# Designing a minibinder for 8-oxo-dGTP diphosphatase

The target is 8-oxo-dGTP diphosphatase from Nitrospirota.

Target sequence: MASKFTSAIVRLFHDPAERRRLQGPIIEVAIAIIVRDGEILVTRRKEGVHLPGLWEFPGGKRDSGETIRACLLREVKEELGATVEIERLFWERSHDYADRTVILHAYFCRLLSGDLMPLASQELKWIRPDSLLSLPFPEANRPLLEKLAKELSRDSLEKKG

Starting binder: MSEKMEADVRHAIRYTLAMLAQGKVSEEQADAARKVLASEAEADGGDPDYVKRLFDRMKRESQ

Backbone model:
């Protein structure tokens, strides 16, 4: 029997509409995991938009002509009125949709300055990593949330082999 | 990624590259297949970046 992989490719190649859909643009998204005193900043989406009332991380789509790091800094300023320092890349994941490819870049950030304001969201919240899963996030975020909760737990870093 | 999953992915890559070499699909279609295989592997717990690198390596070797 053909594997799921071979079956997916056969389906792709024998349906011209499927082939045309997968020629869509590449969209890059940056999100900030802003950490302060062991807590992470999350934002709540406004009512009346896609996925209303769900929680997310600050961030957005890269504009033409900017780096992904510049995008992150710009989105944090626009959404929170704040300046951050990017400390390191935490998570990078590519996902292919029917009409586009999305590449998500998640960076750990440190807050440098700014009075945090919910300029694009209905609310802001500092939350401990072990409580992240108690908030309603989009389902697509679950792997990121689980890895983040693990990463910020320090007592499992050393194991005898 | 499991040995079985990798073997299945390699089979699908060989099929794609054969279709490309025969002129039955375009470079754009082969790139779409590359993306589909990575996404399918990720859905089953595999590493999509490894799949893309494997595709690229096998494609170079087929030329």
């Amino acid at each position: 029997m053909a594997s799921k992989f071979t079956s997916a490719i056969v389906r792709l190649f024998h349906d011209p509409a499927e082939r045309r859909r997968l020629q869509g643009p590449i969209i890059e998204v940056a999100i900030a995991i802003i950490v302060r005193d062991g807590e992470i900043l999350v934002t709540r989406r406004k009512e009346g938009v896609h996925l209303p009332g769900l929680w997310e991380f600050p961030g957005g789509k890269r504009d033409s002509g900017e780096t992904i790091r510049a995008c992150l800094l710009r989105e944090v300023k626009e959404e929170l009125g704040a300046t951050v320092e990017i400390e390191r890349l935490f998570w990078e994941r590519s996902h292919d949709y029917a009409d586009r490819t999305v590449i998500l870049h998640a960076y750990f950030c440190r807050l440098l300055s700014g009075d945090l304001m919910p300029l694009a969201s209905q609310e802001l919240k500092w939350i401990r990593p072990d409580s992240l899963l108690s908030l309603p996030f989009p389902e697509a975020n679950r792997p990121l949330l689980e890895k983040l909760a693990k990463e910020l737990s320090r007592d499992s870093l050393e194991k005898k082999g | 990624m499991s040995e079985k999953m990798e073997a299945d992915v390699r089979h699908a890559i060989r099929y794609t590259l054969a279709m490309l070499a025969q002129g039955k699909v375009s470079e754009e279609q082969a790139d779409a297949a590359r993306k589909v295989l990575a996404s399918e592997a990720e859905a089953d717990g595999g590493d999509p970046d490894y799949v893309k690198r494997l595709f690229d390596r096998m494609k170079r070797e087929s030329q």

All structures and binding outcomes here are computer predictions, not measurements.

## The target's strands and helical face

Q: What happens when the starting binder receives L17R, Q22S and A32M? Its Leu17 and Gln22 have no steady target contact, and its Ala32 rests against the target's Leu22.

A: Predicted affinity rises sharply, and this becomes the best design so far. In a shifted pose, Arg17 forms a salt bridge with target Glu92, Ser22 hydrogen-bonds to the backbone of target Ser94, and Met32 packs against target Leu12. The binder's His11 and Arg14 also engage target Glu28. Polar anchoring along the strands may explain the gain, but no single substitution can be credited.

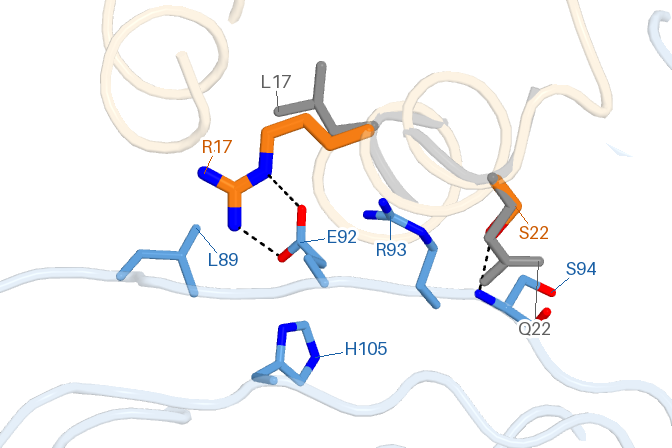
L17R and Q22S near target Glu92 and Ser94, with the old binder laid onto the new pose, old side chains gray, new ones orange and target residues blue. Throughout, dashed lines are the polar contacts of just the one model drawn; a bond that most other predictions lack is treated as absent in the text.

Q: How does the best design so far respond to A18L, A33R and D44E? Binder Ala18 touches target Arg93, Ser94 and Ile103, Ala33 touches target Phe13, and Asp44 pairs with target Lys4.

A: The predicted effect is strongly negative, so the substitutions are dropped. No reliable pose emerges. Both alanines may occupy spaces too tight for longer side chains, though the three effects cannot be separated here.

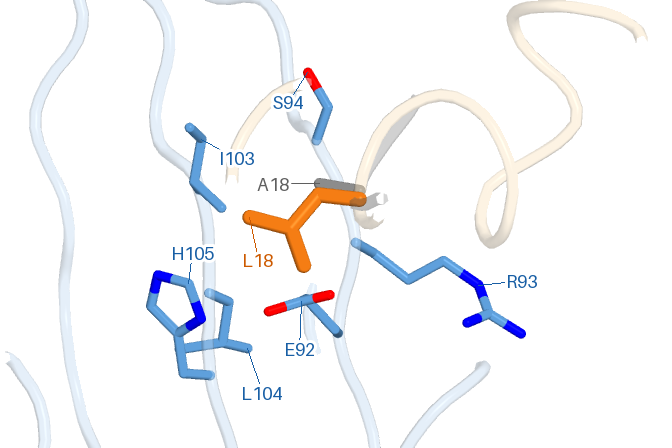
A18L laid onto the earlier design's pose, near target Arg93, Ser94 and Ile103.

Q: What does A33R do alone, replacing the binder alanine that lies against target Phe13?

A: This design is predicted to bind far worse and is set aside. Arg33 still touches Phe13 and adds a salt bridge to target Glu18, but the pose moves. Binder His11 trades its contact with target Thr6 and its hydrogen bond to Glu28 for contacts with Leu22 and Gly24, while binder Asp8 loses target Ser3. The new salt bridge apparently cannot repay that disruption.

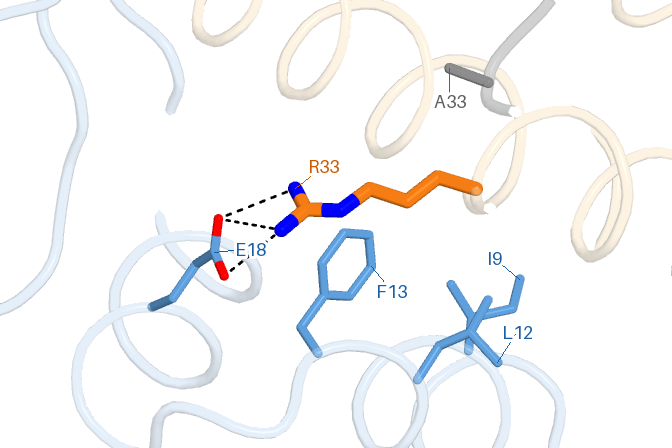
A33R with target Ile9, Leu12, Phe13 and Glu18.

Q: Binder Ala43 only grazes target Lys4. What follows from A43W?

A: The modelled interaction gets much weaker, and Ala43 stays. The complex has no dependable pose. Tryptophan's bulk may disturb this edge of the interface, but so faint an original contact explains little.

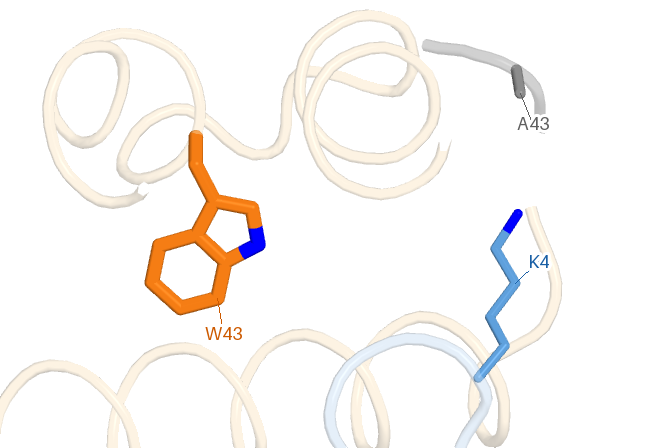
A43W laid onto the earlier design's pose, beside target Lys4.

Q: What is the effect of A12L, A18R and M32P? Binder Ala12 contacts target Phe5, Ala18 contacts target Arg93, Ser94 and Ile103, and Met32 contacts target Leu12.

A: The combination is expected to reduce affinity greatly and is discarded. The binder cannot be placed with confidence. Crowding at positions 12 and 18 is plausible, as is distortion of the second helix by proline, which lacks a backbone hydrogen-bond donor.

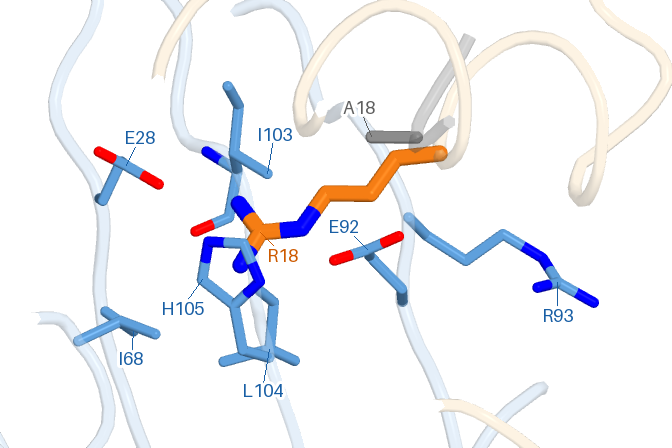
A18R laid onto the earlier design's pose, near target Glu92, Arg93 and Ile103.

Q: How do H11Q, R17L and L37I fare together? Binder His11 touches target Thr6 and hydrogen-bonds to Glu28, Arg17 pairs with target Glu92, and Leu37 packs against target Phe5 and Ile9.

A: Predicted affinity falls steeply, and none is kept. There is no trustworthy pose to inspect. Leucine cannot form Arg17's salt bridge, which may contribute, but the other two substitutions also alter interface residues.

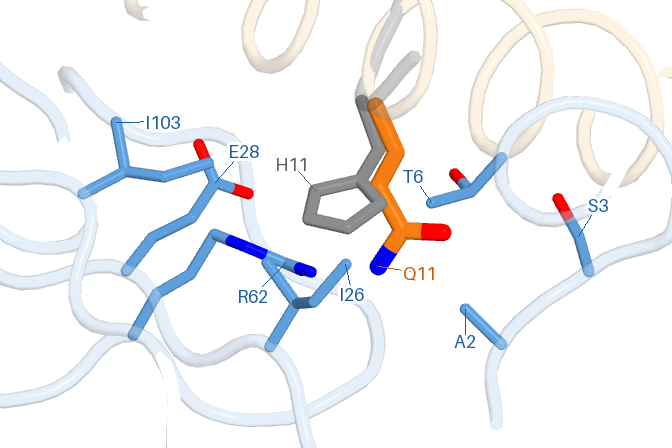
H11Q laid onto the earlier design's pose, near target Thr6 and Glu28.

## The binder's third helix

Q: Binder Lys59 makes no lasting contact with the target. What does K59Y do?

A: The predicted effect is positive, making this the best design so far. Tyr59 has no lasting target contact either, so the contacts do not explain the improvement. An effect on the binder's own fold is possible.

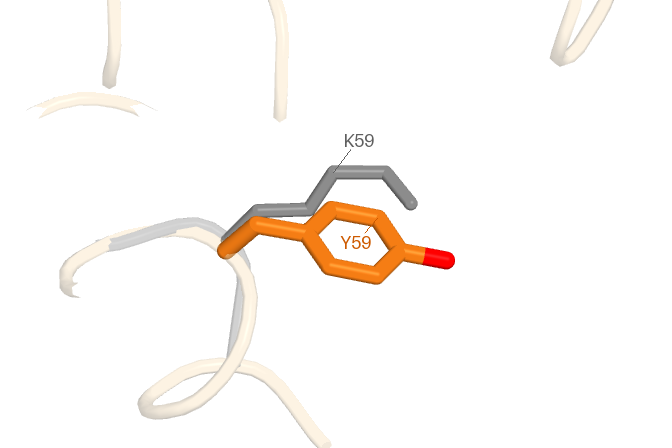
K59Y, with no target residue close enough to be drawn.

## Around the target's Phe13

Q: In the binder's first helix, Thr16 sits against target Phe13. What comes of T16I?

A: The design is predicted to bind much worse, so Thr16 remains. Ile16 touches target Ile9 as well as Phe13, while binder Lys24 loses its packing against target Ser94. The larger side chain may nudge the binder away from the strands, so added hydrophobic contact need not mean a better fit.

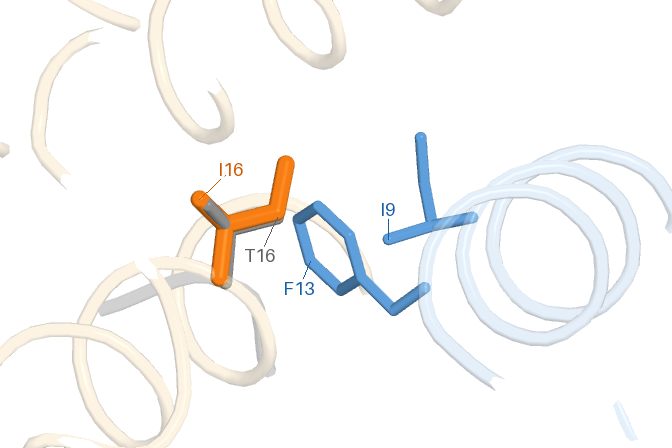
T16I with target Ile9 and Phe13.

Q: What happens with A12P, R14E and M19F? Binder Ala12 touches target Phe5, and Met19 touches target Phe13. Binder Arg14 forms a salt bridge with target Glu28, packs against Ile68 and His105, and lies near the like-charged Arg62.

A: The modelled interaction weakens greatly, and all three are dropped. No convincing pose is found. Glu14 could repel Glu28, Pro12 could kink the first helix, and Phe19 could crowd Phe13, but their shares are unknown.

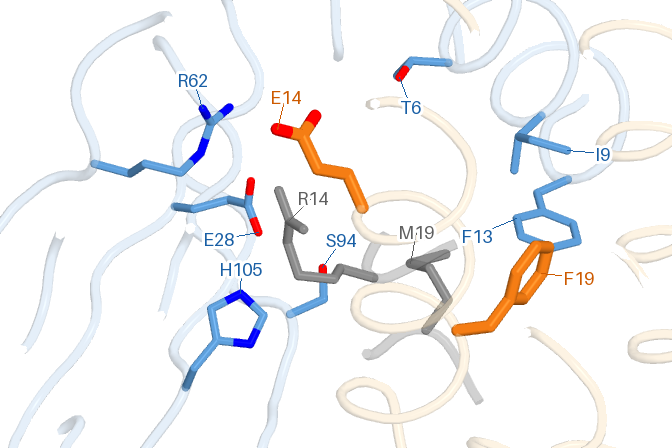
R14E and M19F laid onto the earlier design's pose, near target Phe13, Glu28 and Arg62.

Q: What about A33E, at the binder alanine facing target Phe13?

A: A large drop in affinity is predicted, and Ala33 is retained. The pose becomes uncertain. Arginine and glutamate both fare poorly here, suggesting that this hydrophobic spot disfavors long, charged side chains of either sign.

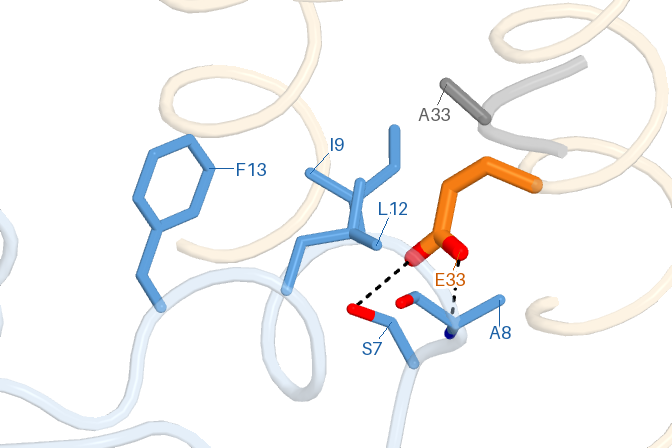
A33E near target Ile9, Leu12 and Phe13.

## The strand edge and the neighboring helix

Q: Binder Ala21 only brushes target Glu92 and Arg93. How does A21S fare?

A: It is expected to enhance affinity and joins the best design so far. Ser21 hydrogen-bonds to the backbone of Glu92. Elsewhere, binder His11 gains a hydrogen bond to target Thr6, Ala12 packs against that threonine, and Val36 contacts target Ile9. The small hydroxyl probably satisfies an exposed backbone group without crowding it.

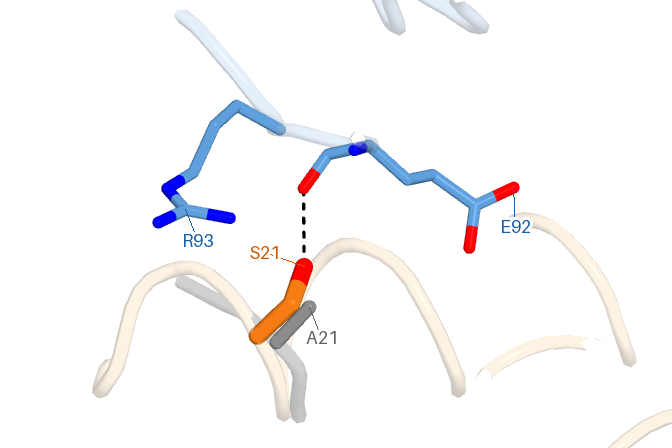
A21S with target Glu92 and Arg93.

Q: Binder Val36, in the second helix, packs against target Ile9. What results from V36L?

A: Predicted affinity falls a long way, so valine stays. Leu36 contacts target Ala8 and Leu12 instead of Ile9, and binder Glu40 loses its contact with Ala8. Leucine's longer reach seems to disrupt packing that suits the compact valine.

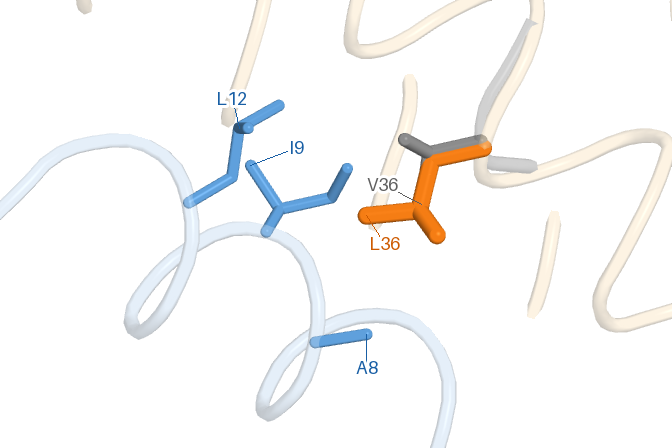
V36L with target Ala8, Ile9 and Leu12.

Q: What do A18K, S22F and L37N do? Binder Ala18 touches target Ser94 and Ile103, Ser22 hydrogen-bonds to the Ser94 backbone, and Leu37 lies against target Phe5 and Ile9.

A: Their predicted effect is heavily negative, and they are not carried forward. No reliable pose remains. Any could contribute: lysine adds bulk, phenylalanine lacks serine's hydroxyl, and asparagine brings a polar group into hydrophobic packing.

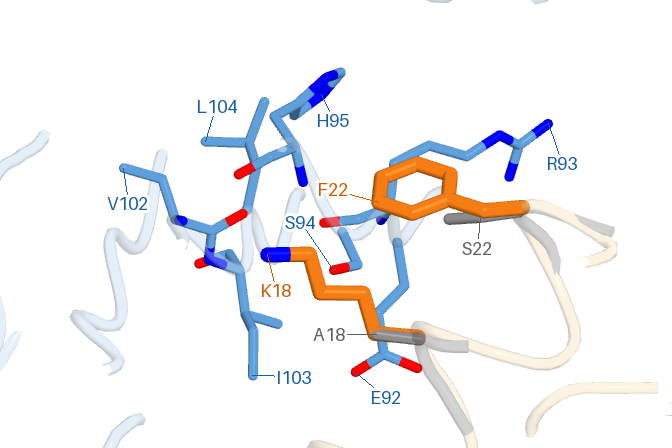
A18K and S22F laid onto the earlier design's pose, near target Ser94 and Ile103.

Q: Binder Arg17 packs against target Glu92 and forms a salt bridge with it. What is the outcome of R17Y?

A: The modelled interaction becomes far weaker, and Arg17 is kept. The binder's placement is uncertain. Tyrosine can donate a hydrogen bond but has no positive charge, so losing the salt bridge is a likely cause.

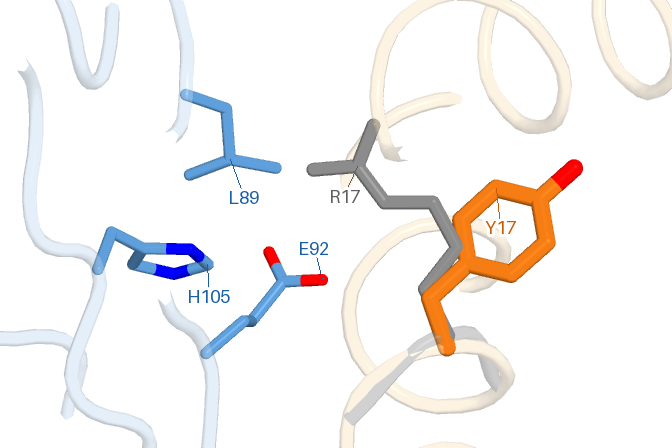
R17Y laid onto the earlier design's pose, near target Leu89, Glu92 and His105.

Q: How does R17W fare at the same binder position, opposite target Glu92?

A: This design is predicted to bind far worse and is discarded. It also lacks a dependable pose. Leucine, tyrosine and tryptophan are all uncharged and all appear in poorer designs, suggesting that arginine's charge and flexible reach matter more than bulk.

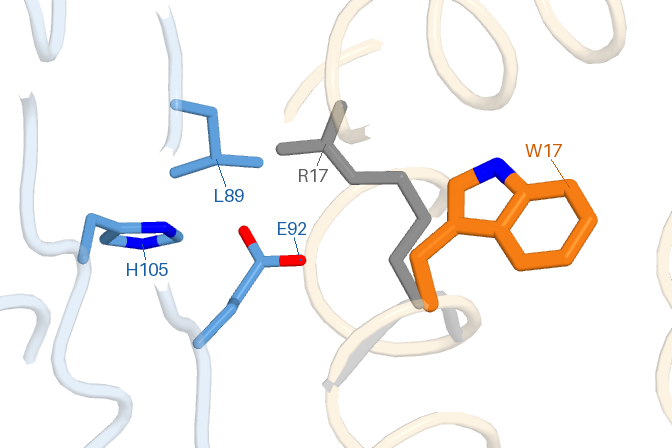
R17W laid onto the earlier design's pose, near target Leu89, Glu92 and His105.

Q: Binder Ala18 sits against target Ser94 and Ile103. What does A18G change?

A: The substitution is expected to reduce affinity substantially, so alanine stays. Gly18 only skims target Glu92 and Ser94, no longer reaching Ile103, and binder His11 loses its hydrogen bond to target Thr6. Alanine's methyl probably fills a small space and steadies the helix. Larger residues here appeared only alongside other substitutions, so the evidence against them is less direct.

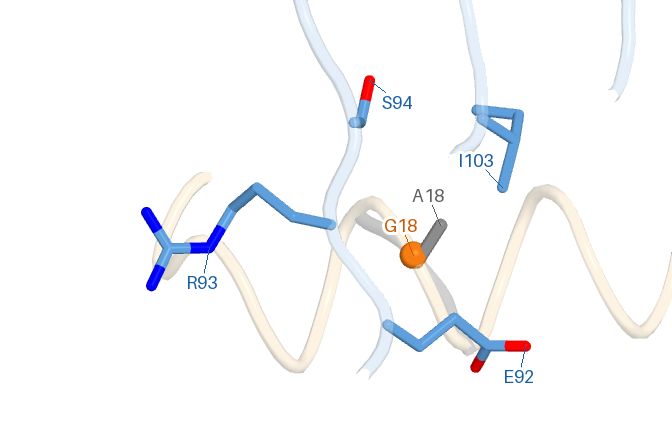
A18G with target Glu92, Arg93, Ser94 and Ile103.

## The whole interface

The best design overall carries L17R, A21S, Q22S, A32M and K59Y. It is predicted to bind far better than the starting binder, with a confidently modelled interface.

Final binder: MSEKMEADVRHAIRYTRAMLSSGKVSEEQADMARKVLASEAEADGGDPDYVKRLFDRMYRESQ

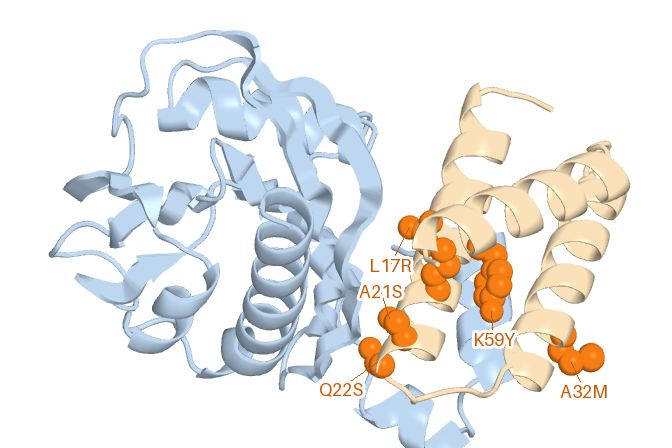
The final complex, with the target pale blue, the binder pale orange and side chains that differ from the start as orange spheres.

On the target's helical face, the predictions favor closely fitted, mostly hydrophobic side chains. Target Phe5 and Ile9 are covered by binder residues including Ala12, Tyr15, Val36 and Leu37, and target Leu12 by Met32. Target Phe13 meets binder Tyr15, Thr16, Met19 and Ala33. At the rim, binder Glu40 and Asp44 pair with target Lys4.

Along the strands, the predictions favor complementary charges and small polar groups. Binder Arg17 pairs with target Glu92, His11 and Arg14 with target Glu28, and Lys24 with target Asp96. Serines at binder positions 21 and 22 bond to the target's backbone, and alanine suits position 18. Tyr59 is favored too, for reasons the contacts do not reveal.

The predictions argue against aromatic replacements for binder Arg17, glycine at 18, long charged residues at 33, and extra bulk at 16, 36 or 43. They favor a new contact when the surrounding fit is preserved.